User: The target is a DUF2384 domain-containing protein from Sphingomonadales.

Target sequence: MASAAPDTMIDRLVDTKTHDIDPKRIATILHMTQAELAAMIGVHRTTLARNPGSRDIQLALSPIATILSMAADMARNTDKAVIWFRHQPEPPFGGKRPIDMVKEGKAQNVIEWLLALEDGAYS

Starting minibinder: NAEEVKEAINELTYAYLNMMALFRKFGAPSKEEKAFKRAFRFILKALLKALREEEEEEEEEEEEE

Here is the predicted structure of the unmutated complex.
Amino acid sequence: MASAAPDTMIDRLVDTKTHDIDPKRIATILHMTQAELAAMIGVHRTTLARNPGSRDIQLALSPIATILSMAADMARNTDKAVIWFRHQPEPPFGGKRPIDMVKEGKAQNVIEWLLALEDGAYS
Amino acid sequence: NAEEVKEAINELTYAYLNMMALFRKFGAPSKEEKAFKRAFRFILKALLKALREEEEEEEEEEEEE
Repeated sequence: MASAAPDTMIDRLVDTKTHDIDPKRIATILHMTQAELAAMIGVHRTTLARNPGSRDIQLALSPIATILSMAADMARNTDKAVIWFRHQPEPPFGGKRPIDMVKEGKAQNVIEWLLALEDGAYS
Repeated sequence: NAEEVKEAINELTYAYLNMMALFRKFGAPSKEEKAFKRAFRFILKALLKALREEEEEEEEEEEEE
């Protein structure tokens, strides 16, 4: 059985026993409170605290986890993906950071940008 | 409509993460994992294109009214 490489973004964000995205791990990585995370994904803090594994909460967390996973794959480094998400202004976002876009409910725009960056390696 | 496409995108990201977690748990071969990631990205691009088209169509209708 081949041993795994250093932890992937999936390993950092998802409990492999339950297959649940862990909002405590996301908040720790992003340097946020649970209240801030709840506001960012548009859910009530109490629902996030009581039922983090519920389908509604997991669907709300999924775009963020996907953005971080895709960015980590592209950078080949989970720490660089987190730094990018939290700190890097991007011109297509009008100078906003990826985290700012997600806070505005525009996670799909961040995903689209990541796909464009991946494709732009060929232009 | 745009909202339905957004919901489909969210469902796709959820399915992707569940599959990736399973690959990590059971040690899926690199070839199969790469093929899955390629398919996911292809479908995701198609849905994002559809979302832009739906949003543009809705904006044009609003401007005309």

Expert: All structures and binding effects here are computed estimates, presumably reasonable but not measured.

User: The first binder variant has tyrosine in place of Thr13, phenylalanine in place of Tyr16, methionine in place of Leu44 and lysine in place of Leu51. On the target, Thr13 touches Ser62 and Thr66, Leu44 touches Ile111 and Leu115, and Leu51 touches Gln108. Claim: it is predicted to bind better. Agree or disagree?

Expert: Disagree; it is predicted to bind far worse. No reliable pose emerges, so contacts cannot explain why.

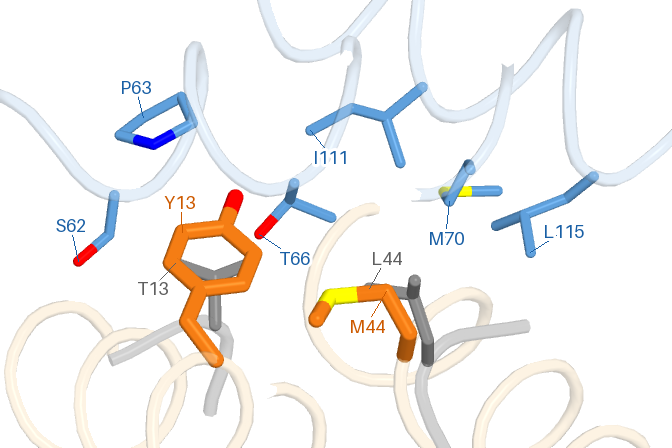
Tyrosine in place of Thr13 and methionine in place of Leu44, with old side chains gray, new ones orange, and target residues including Thr66 and Ile111 blue. Each close-up shows one of several predicted models, with close polar atoms joined by dashes; only those that persist from model to model count as bonds in the text.

User: Assume leucine in place of Glu11, which pairs with target Arg55 and touches Leu59. Is binding predicted to drop?

Expert: Yes, it is predicted to drop. Leucine keeps Leu59 but cannot form the salt bridge, a likely cost.

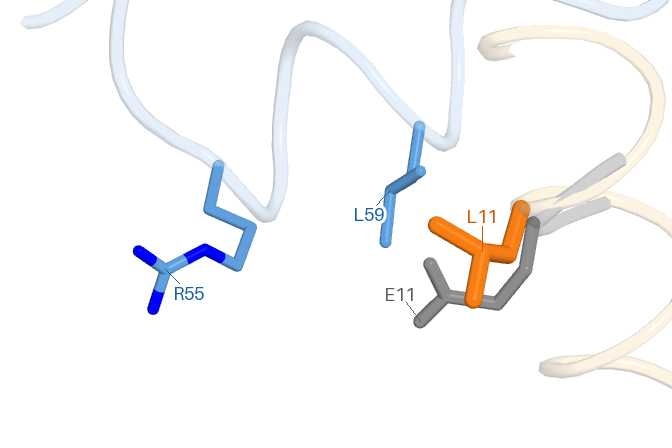
Leucine in place of Glu11, with target Arg55 and Leu59.

User: Does glutamine in place of Asn18, which grazes target His19, improve binding?

Expert: Yes, predicted binding goes up, making this the running best. Glutamine still only grazes His19. Binder Tyr16 gains contact with target Thr66, but the cause is unclear.

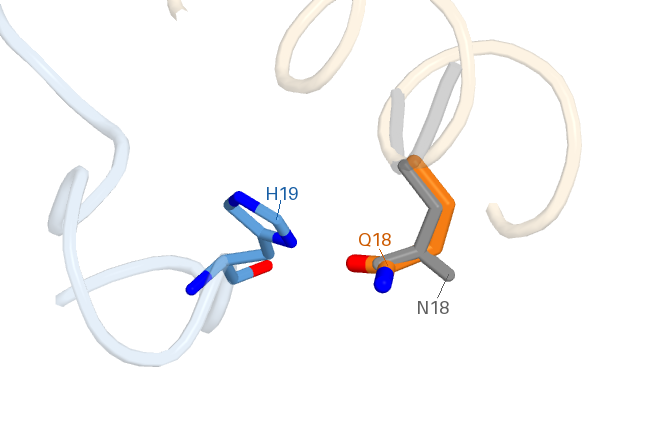
Glutamine in place of Asn18, with target His19.

User: Take threonine in place of Lys6, tyrosine for Thr13, leucine for Tyr14 and arginine for Leu22. Thr13 meets target Ser62 and Thr66, Tyr14 meets Gln58 and Leu59, and Leu22 meets His19. Does it hold on as well?

Expert: Yes, about as well in the prediction, so the running best stays. Tyr13 adds target Pro63 and Ile111, perhaps offset by binder Tyr16 and Phe40 leaving Thr66.

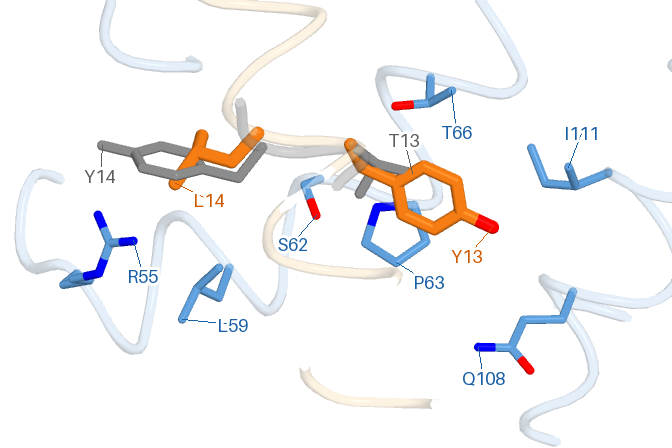
Tyrosine in place of Thr13 and leucine in place of Tyr14, with target Leu59, Pro63 and Ile111.

User: Consider leucine in place of Ile9, glutamate for Asn10, glutamine for Thr13 and serine for Ala21. Ile9 and Asn10 now make little contact, Thr13 meets target Ser62 and Thr66, and Ala21 meets His19. Should I expect a boost?

Expert: Yes, a boost is predicted, and this becomes the running best. Leu9 reaches target Gln108, Glu10 rests against Leu59 and Pro63, and Gln13 and Ser21 hydrogen-bond to Gln108 and His19 respectively. Satisfying those polar partners may help, though no mutation is isolated.

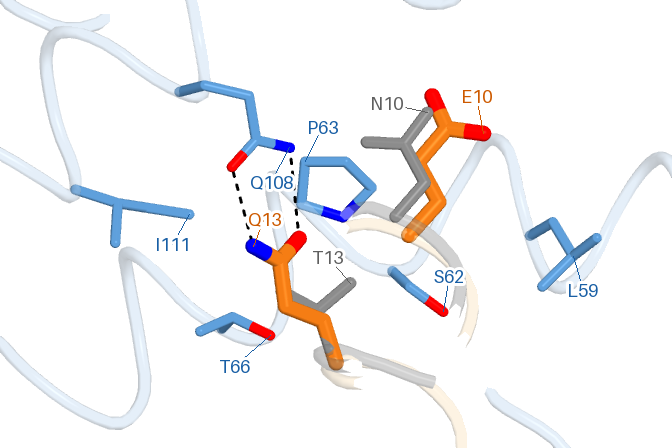
Glutamine in place of Thr13 and glutamate in place of Asn10, with target Leu59, Pro63 and Gln108.

User: Estimate whether serine in place of Tyr16, which skims target Ser69 and Asp73, improves, impairs or maintains binding.

Expert: It is predicted to impair it. Serine makes no lasting contact, and binder Phe40 leaves target Thr66. The ring may support neighboring side chains.

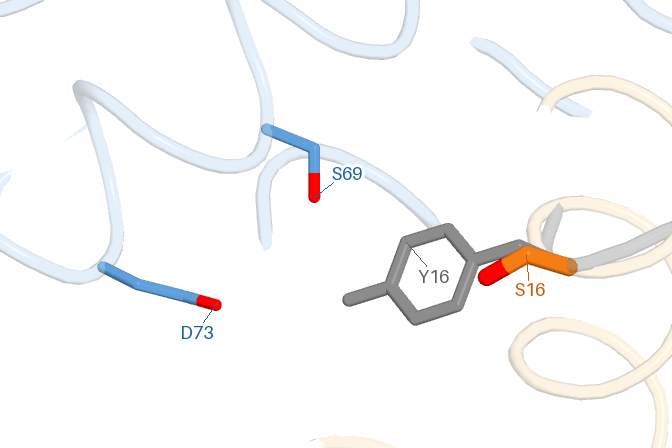
Serine in place of Tyr16, with target Ser69 and Asp73.

User: Take tyrosine in place of Gln13, threonine for Leu17, serine for Gln18 and histidine for Leu22. Gln13 bonds to target Gln108, Leu17 touches Ile21, Ser62 and Ala65, and the others border His19. Claim: this beats the running best. Agree or disagree?

Expert: Disagree; modelled binding is worse. Tyr13 packs broadly but lacks the Gln108 bond, Thr17 is smaller and more polar, and Ser18 and His22 leave the target. Any could contribute.

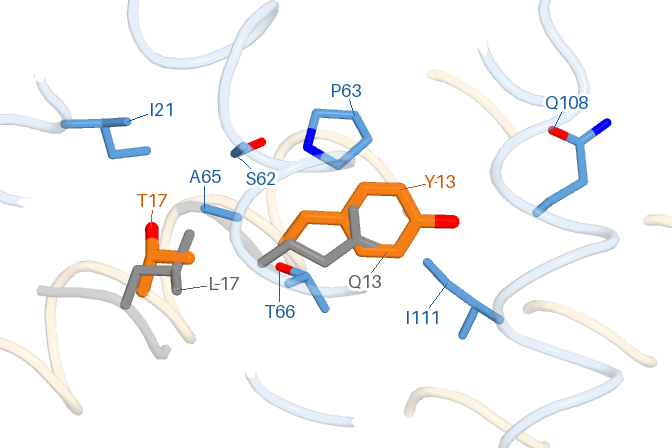
Tyrosine in place of Gln13 and threonine in place of Leu17, with target Ile21, Thr66 and Gln108.

User: Assume histidine in place of Leu51, which leans on target Gln108. Is binding predicted to drop?

Expert: Yes, a drop is predicted. Histidine loses that contact, suggesting its polar ring fits less well than leucine.

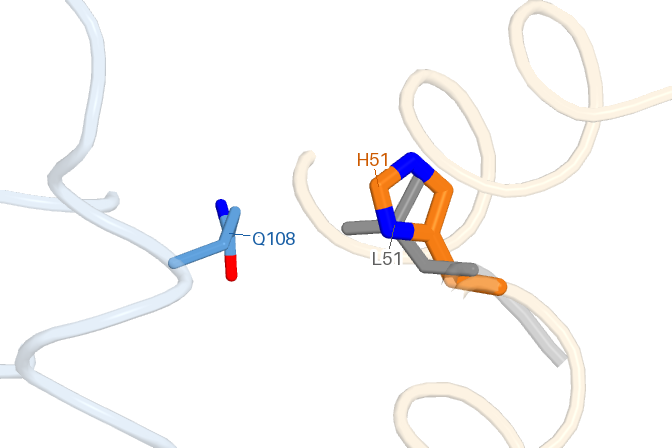
Histidine in place of Leu51, with target Gln108.

User: Next are leucine in place of Lys37, alanine for Leu44, glutamine for Lys45 and phenylalanine for Leu48. The lysines pair with target Asp73 and Asp119, while the leucines cover Gln108, Ile111, Glu112 and Leu115. Does it bind better?

Expert: No, predicted binding is far worse. Phe48 spreads further, but those salt bridges vanish and Ala44 hardly reaches Leu115. Lost charge pairing and nonpolar packing probably outweigh the gain.

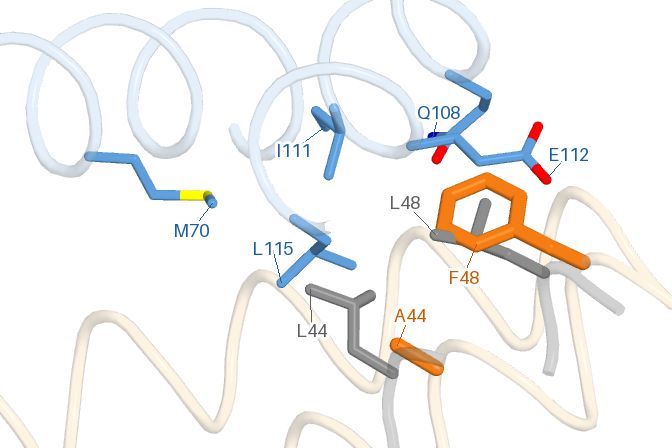
Phenylalanine in place of Leu48 and alanine in place of Leu44, with target Ile111 and Leu115.

User: With glutamine in place of Leu17, which sits against target Ile21, Ser62 and Ala65, does the binder hold on as well?

Expert: No, it is predicted to hold far less well. Glutamine hydrogen-bonds to target Thr66, but that probably cannot repay burying an amide in a largely nonpolar patch.

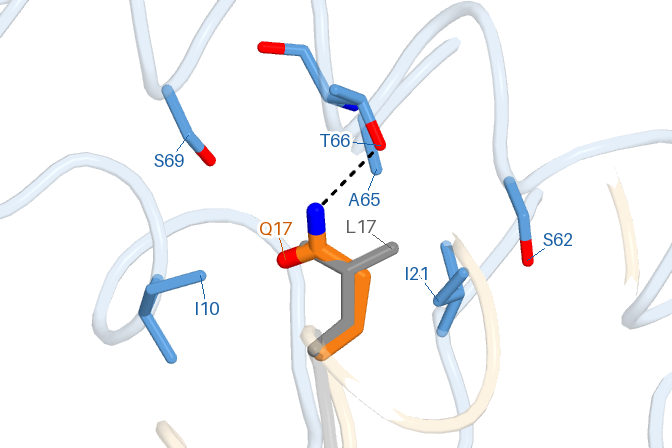
Glutamine in place of Leu17, with target Ile21, Ala65 and Thr66.

User: Consider tyrosine in place of both Arg24 and Lys25, threonine for Lys45 and isoleucine for Leu51. Arg24 touches target Pro6, Thr8 and Ile10 and pairs with Asp11, Lys45 pairs with Asp119, and Leu51 meets Gln108. Should I expect a boost?

Expert: No, expect a steep decline. Tyr25 rests on target His19, but Tyr24 keeps only Thr8 and Ile51 disengages. Losing the aspartate pairings plausibly contributes.

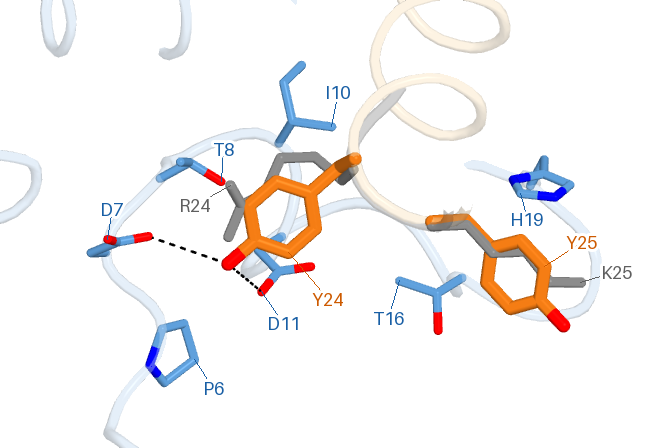
Tyrosines in place of Arg24 and Lys25, with target Thr8, Asp11 and His19.

User: Take phenylalanine in place of Leu9, lysine for Glu10, arginine for Gln13 and leucine for Lys25. Leu9 and Gln13 meet target Gln108, Glu10 meets Leu59 and Pro63, and Lys25 grazes His19. Is binding improved, impaired or maintained?

Expert: It is predicted to be greatly impaired. The binder has no dependable placement, leaving the cause unresolved.

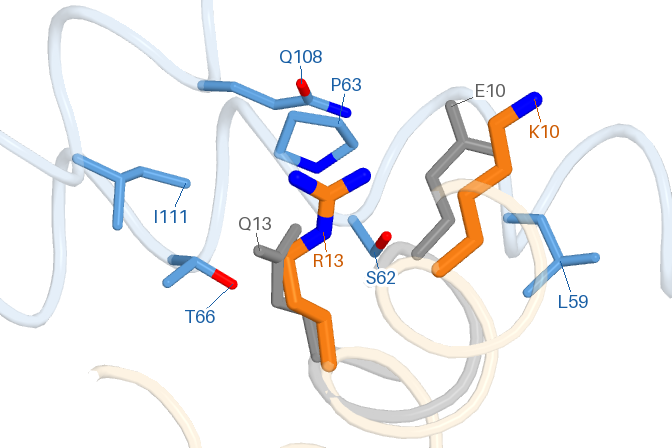
Arginine in place of Gln13 and lysine in place of Glu10, with target Leu59, Pro63 and Gln108.

User: Next are aspartate in place of Glu11, phenylalanine for Tyr16, histidine for Arg24 and alanine for Leu44. Glu11 and Arg24 pair with target Arg55 and Asp11, and Leu44 covers Ile111 and Leu115. Claim: this binds better. Agree or disagree?

Expert: Disagree; computed binding is far worse. The new aspartate keeps Arg55, but His24 trades a salt bridge for a hydrogen bond and Ala44 loses Ile111. These shorter side chains may leave gaps.

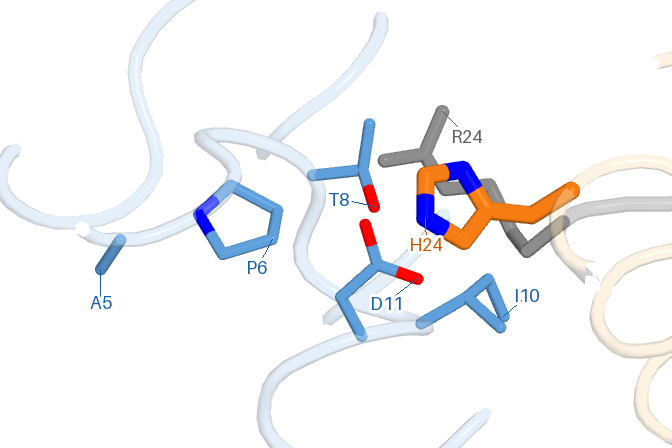
Histidine in place of Arg24, with target Thr8, Ile10 and Asp11.

User: Assume glycine in place of Glu11, phenylalanine for Leu17, threonine for Ser21 and lysine for Arg41. Their target partners include Arg55, Ile21, His19 and Glu118, respectively. Is binding predicted to drop?

Expert: Yes, it is predicted to fall. Phe17 still covers Ile21 and Lys41 keeps Glu118, but the Arg55 bridge and His19 hydrogen bond disappear. Glycine may also loosen the helix.

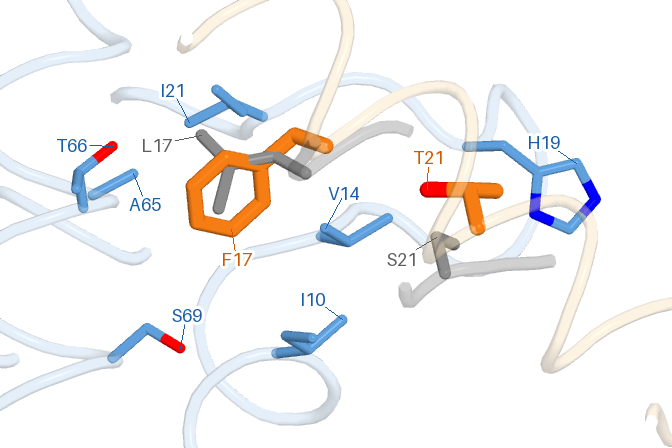
Phenylalanine in place of Leu17 and threonine in place of Ser21, with target His19 and Ile21.

User: Consider tyrosine in place of Glu11, Leu17 and Arg41, plus serine for Gln13. These currently meet target Arg55, Ile21, Glu118 and Gln108, respectively. Does binding improve?

Expert: No, predicted binding is much weaker. Tyr17 and Tyr41 hydrogen-bond to target Thr66 and Asp73, apparently too little to replace the Arg55 and Glu118 bridges and the Gln108 bond.

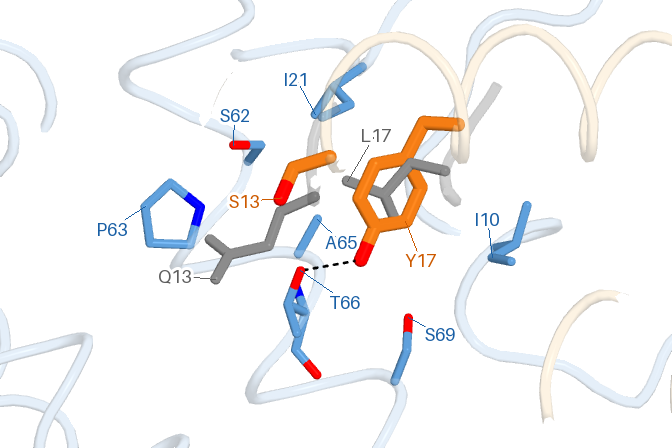
Tyrosine in place of Leu17 and serine in place of Gln13, with target Ile21, Ser62 and Thr66.

User: Take glutamine in place of Ala8 and Glu65, and arginine in place of Leu22 and Lys45. The first pair lack steady contacts, Leu22 touches target His19, and Lys45 meets Leu115 and Asp119. Does it hold on as well?

Expert: Yes, and even better in the prediction, so it becomes the running best. The arginines keep those partners, while binder Gln18 settles against His19 and Leu48 against target Ile111. Closer packing may help, but no single mutation earns the credit.

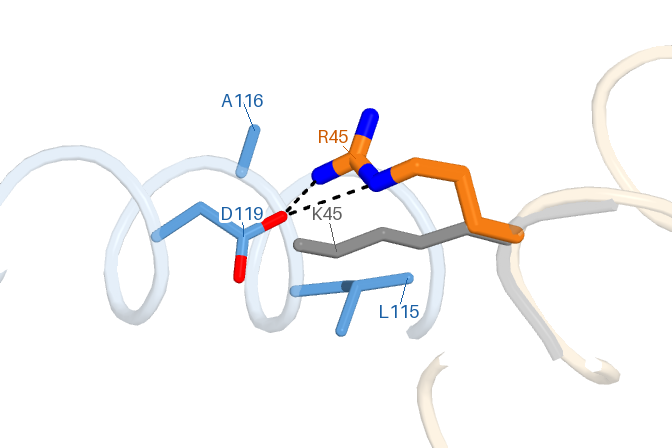
Arginine in place of Lys45, with target Leu115 and Asp119.

User: Next are tyrosine in place of Leu9, asparagine for Gln13, glutamine for Arg24 and valine for Leu44. Leu9 and Gln13 meet target Gln108, Arg24 pairs with Asp11, and Leu44 covers Ile111 and Leu115. Should I expect a boost?

Expert: No, expect a large decline. The modelled complex is too uncertain to show why.

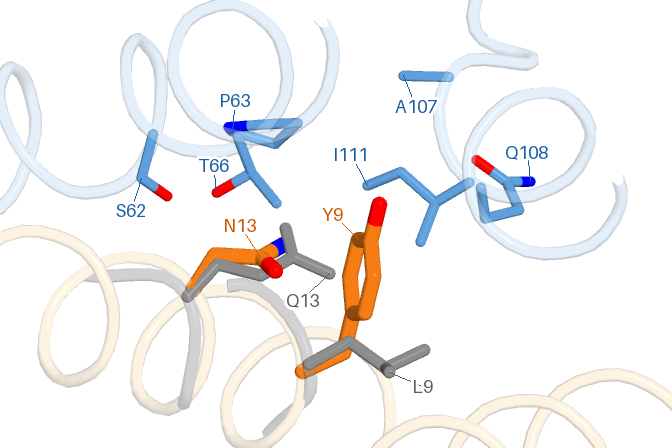
Asparagine in place of Gln13 and tyrosine in place of Leu9, with target Thr66 and Gln108.

User: Estimate the effect of phenylalanine in place of Lys6, methionine for Leu9, leucine for Lys25 and proline for Leu44. Lys6 grazes target Gly105, and the others touch Gln108, His19 and Ile111, respectively.

Expert: Severely impaired binding is predicted. Phe6 reaches Gln108 and Leu25 keeps His19, but Met9 and Pro44 make only glancing contact. Proline probably also distorts the binder's second helix.

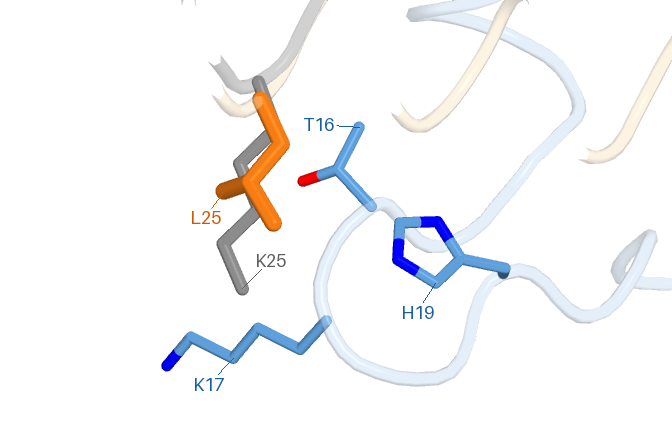
Leucine in place of Lys25, with target Thr16, Lys17 and His19.

User: Consider glutamine in place of Glu10, leucine for Tyr14, and lysine for Arg41 and Arg45. Glu10 and Tyr14 touch target Leu59, and the arginines pair with Glu118 and Asp119. Claim: this beats the running best. Agree or disagree?

Expert: Disagree; predicted binding is about equal, so the running best stays. Gln10 and Leu14 still cover Leu59 and the lysines keep the salt bridges, suggesting that positive charge suffices there.

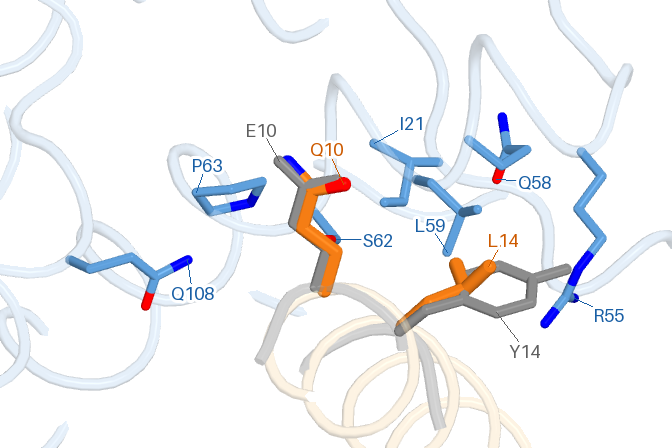
Leucine in place of Tyr14 and glutamine in place of Glu10, with target Gln58, Leu59 and Pro63.

User: Which design is best overall, and what does this target want?

Expert: The best carries Gln8, Leu9, Glu10, Gln13, Gln18, Ser21, Arg22, Arg45 and Gln65. It is predicted to bind far better than the start, with a confidently modelled interface.

Final sequence: NAEEVKEQLEELQYAYLQMMSRFRKFGAPSKEEKAFKRAFRFILRALLKALREEEEEEEEEEEEQ

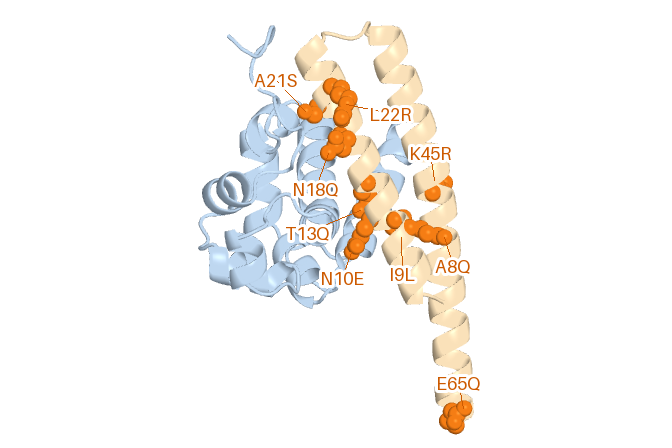
The final complex, with the target pale blue, the binder pale orange and side chains that differ from the start as orange spheres.

The predictions favor nonpolar packing bordered by complementary charges. On the binder's first helix, single mutations support keeping Leu17 against target Ile21 and Ala65, Glu11 near Arg55 and Leu59, and tyrosine at 16. Grouped mutations suggest Gln13 and Ser21 for hydrogen bonds to target Gln108 and His19, and Arg24 for Asp11.

On the second helix, they favor Leu51 against target Gln108 and, on grouped evidence only, Leu44 against Ile111 and Leu115. Positive side chains at binder positions 37, 41 and 45 suit target Asp73, Glu118 and Asp119. The predictions discourage polar residues at 17, shortening Leu44 or making it proline, and trading salt bridges for aromatic bulk.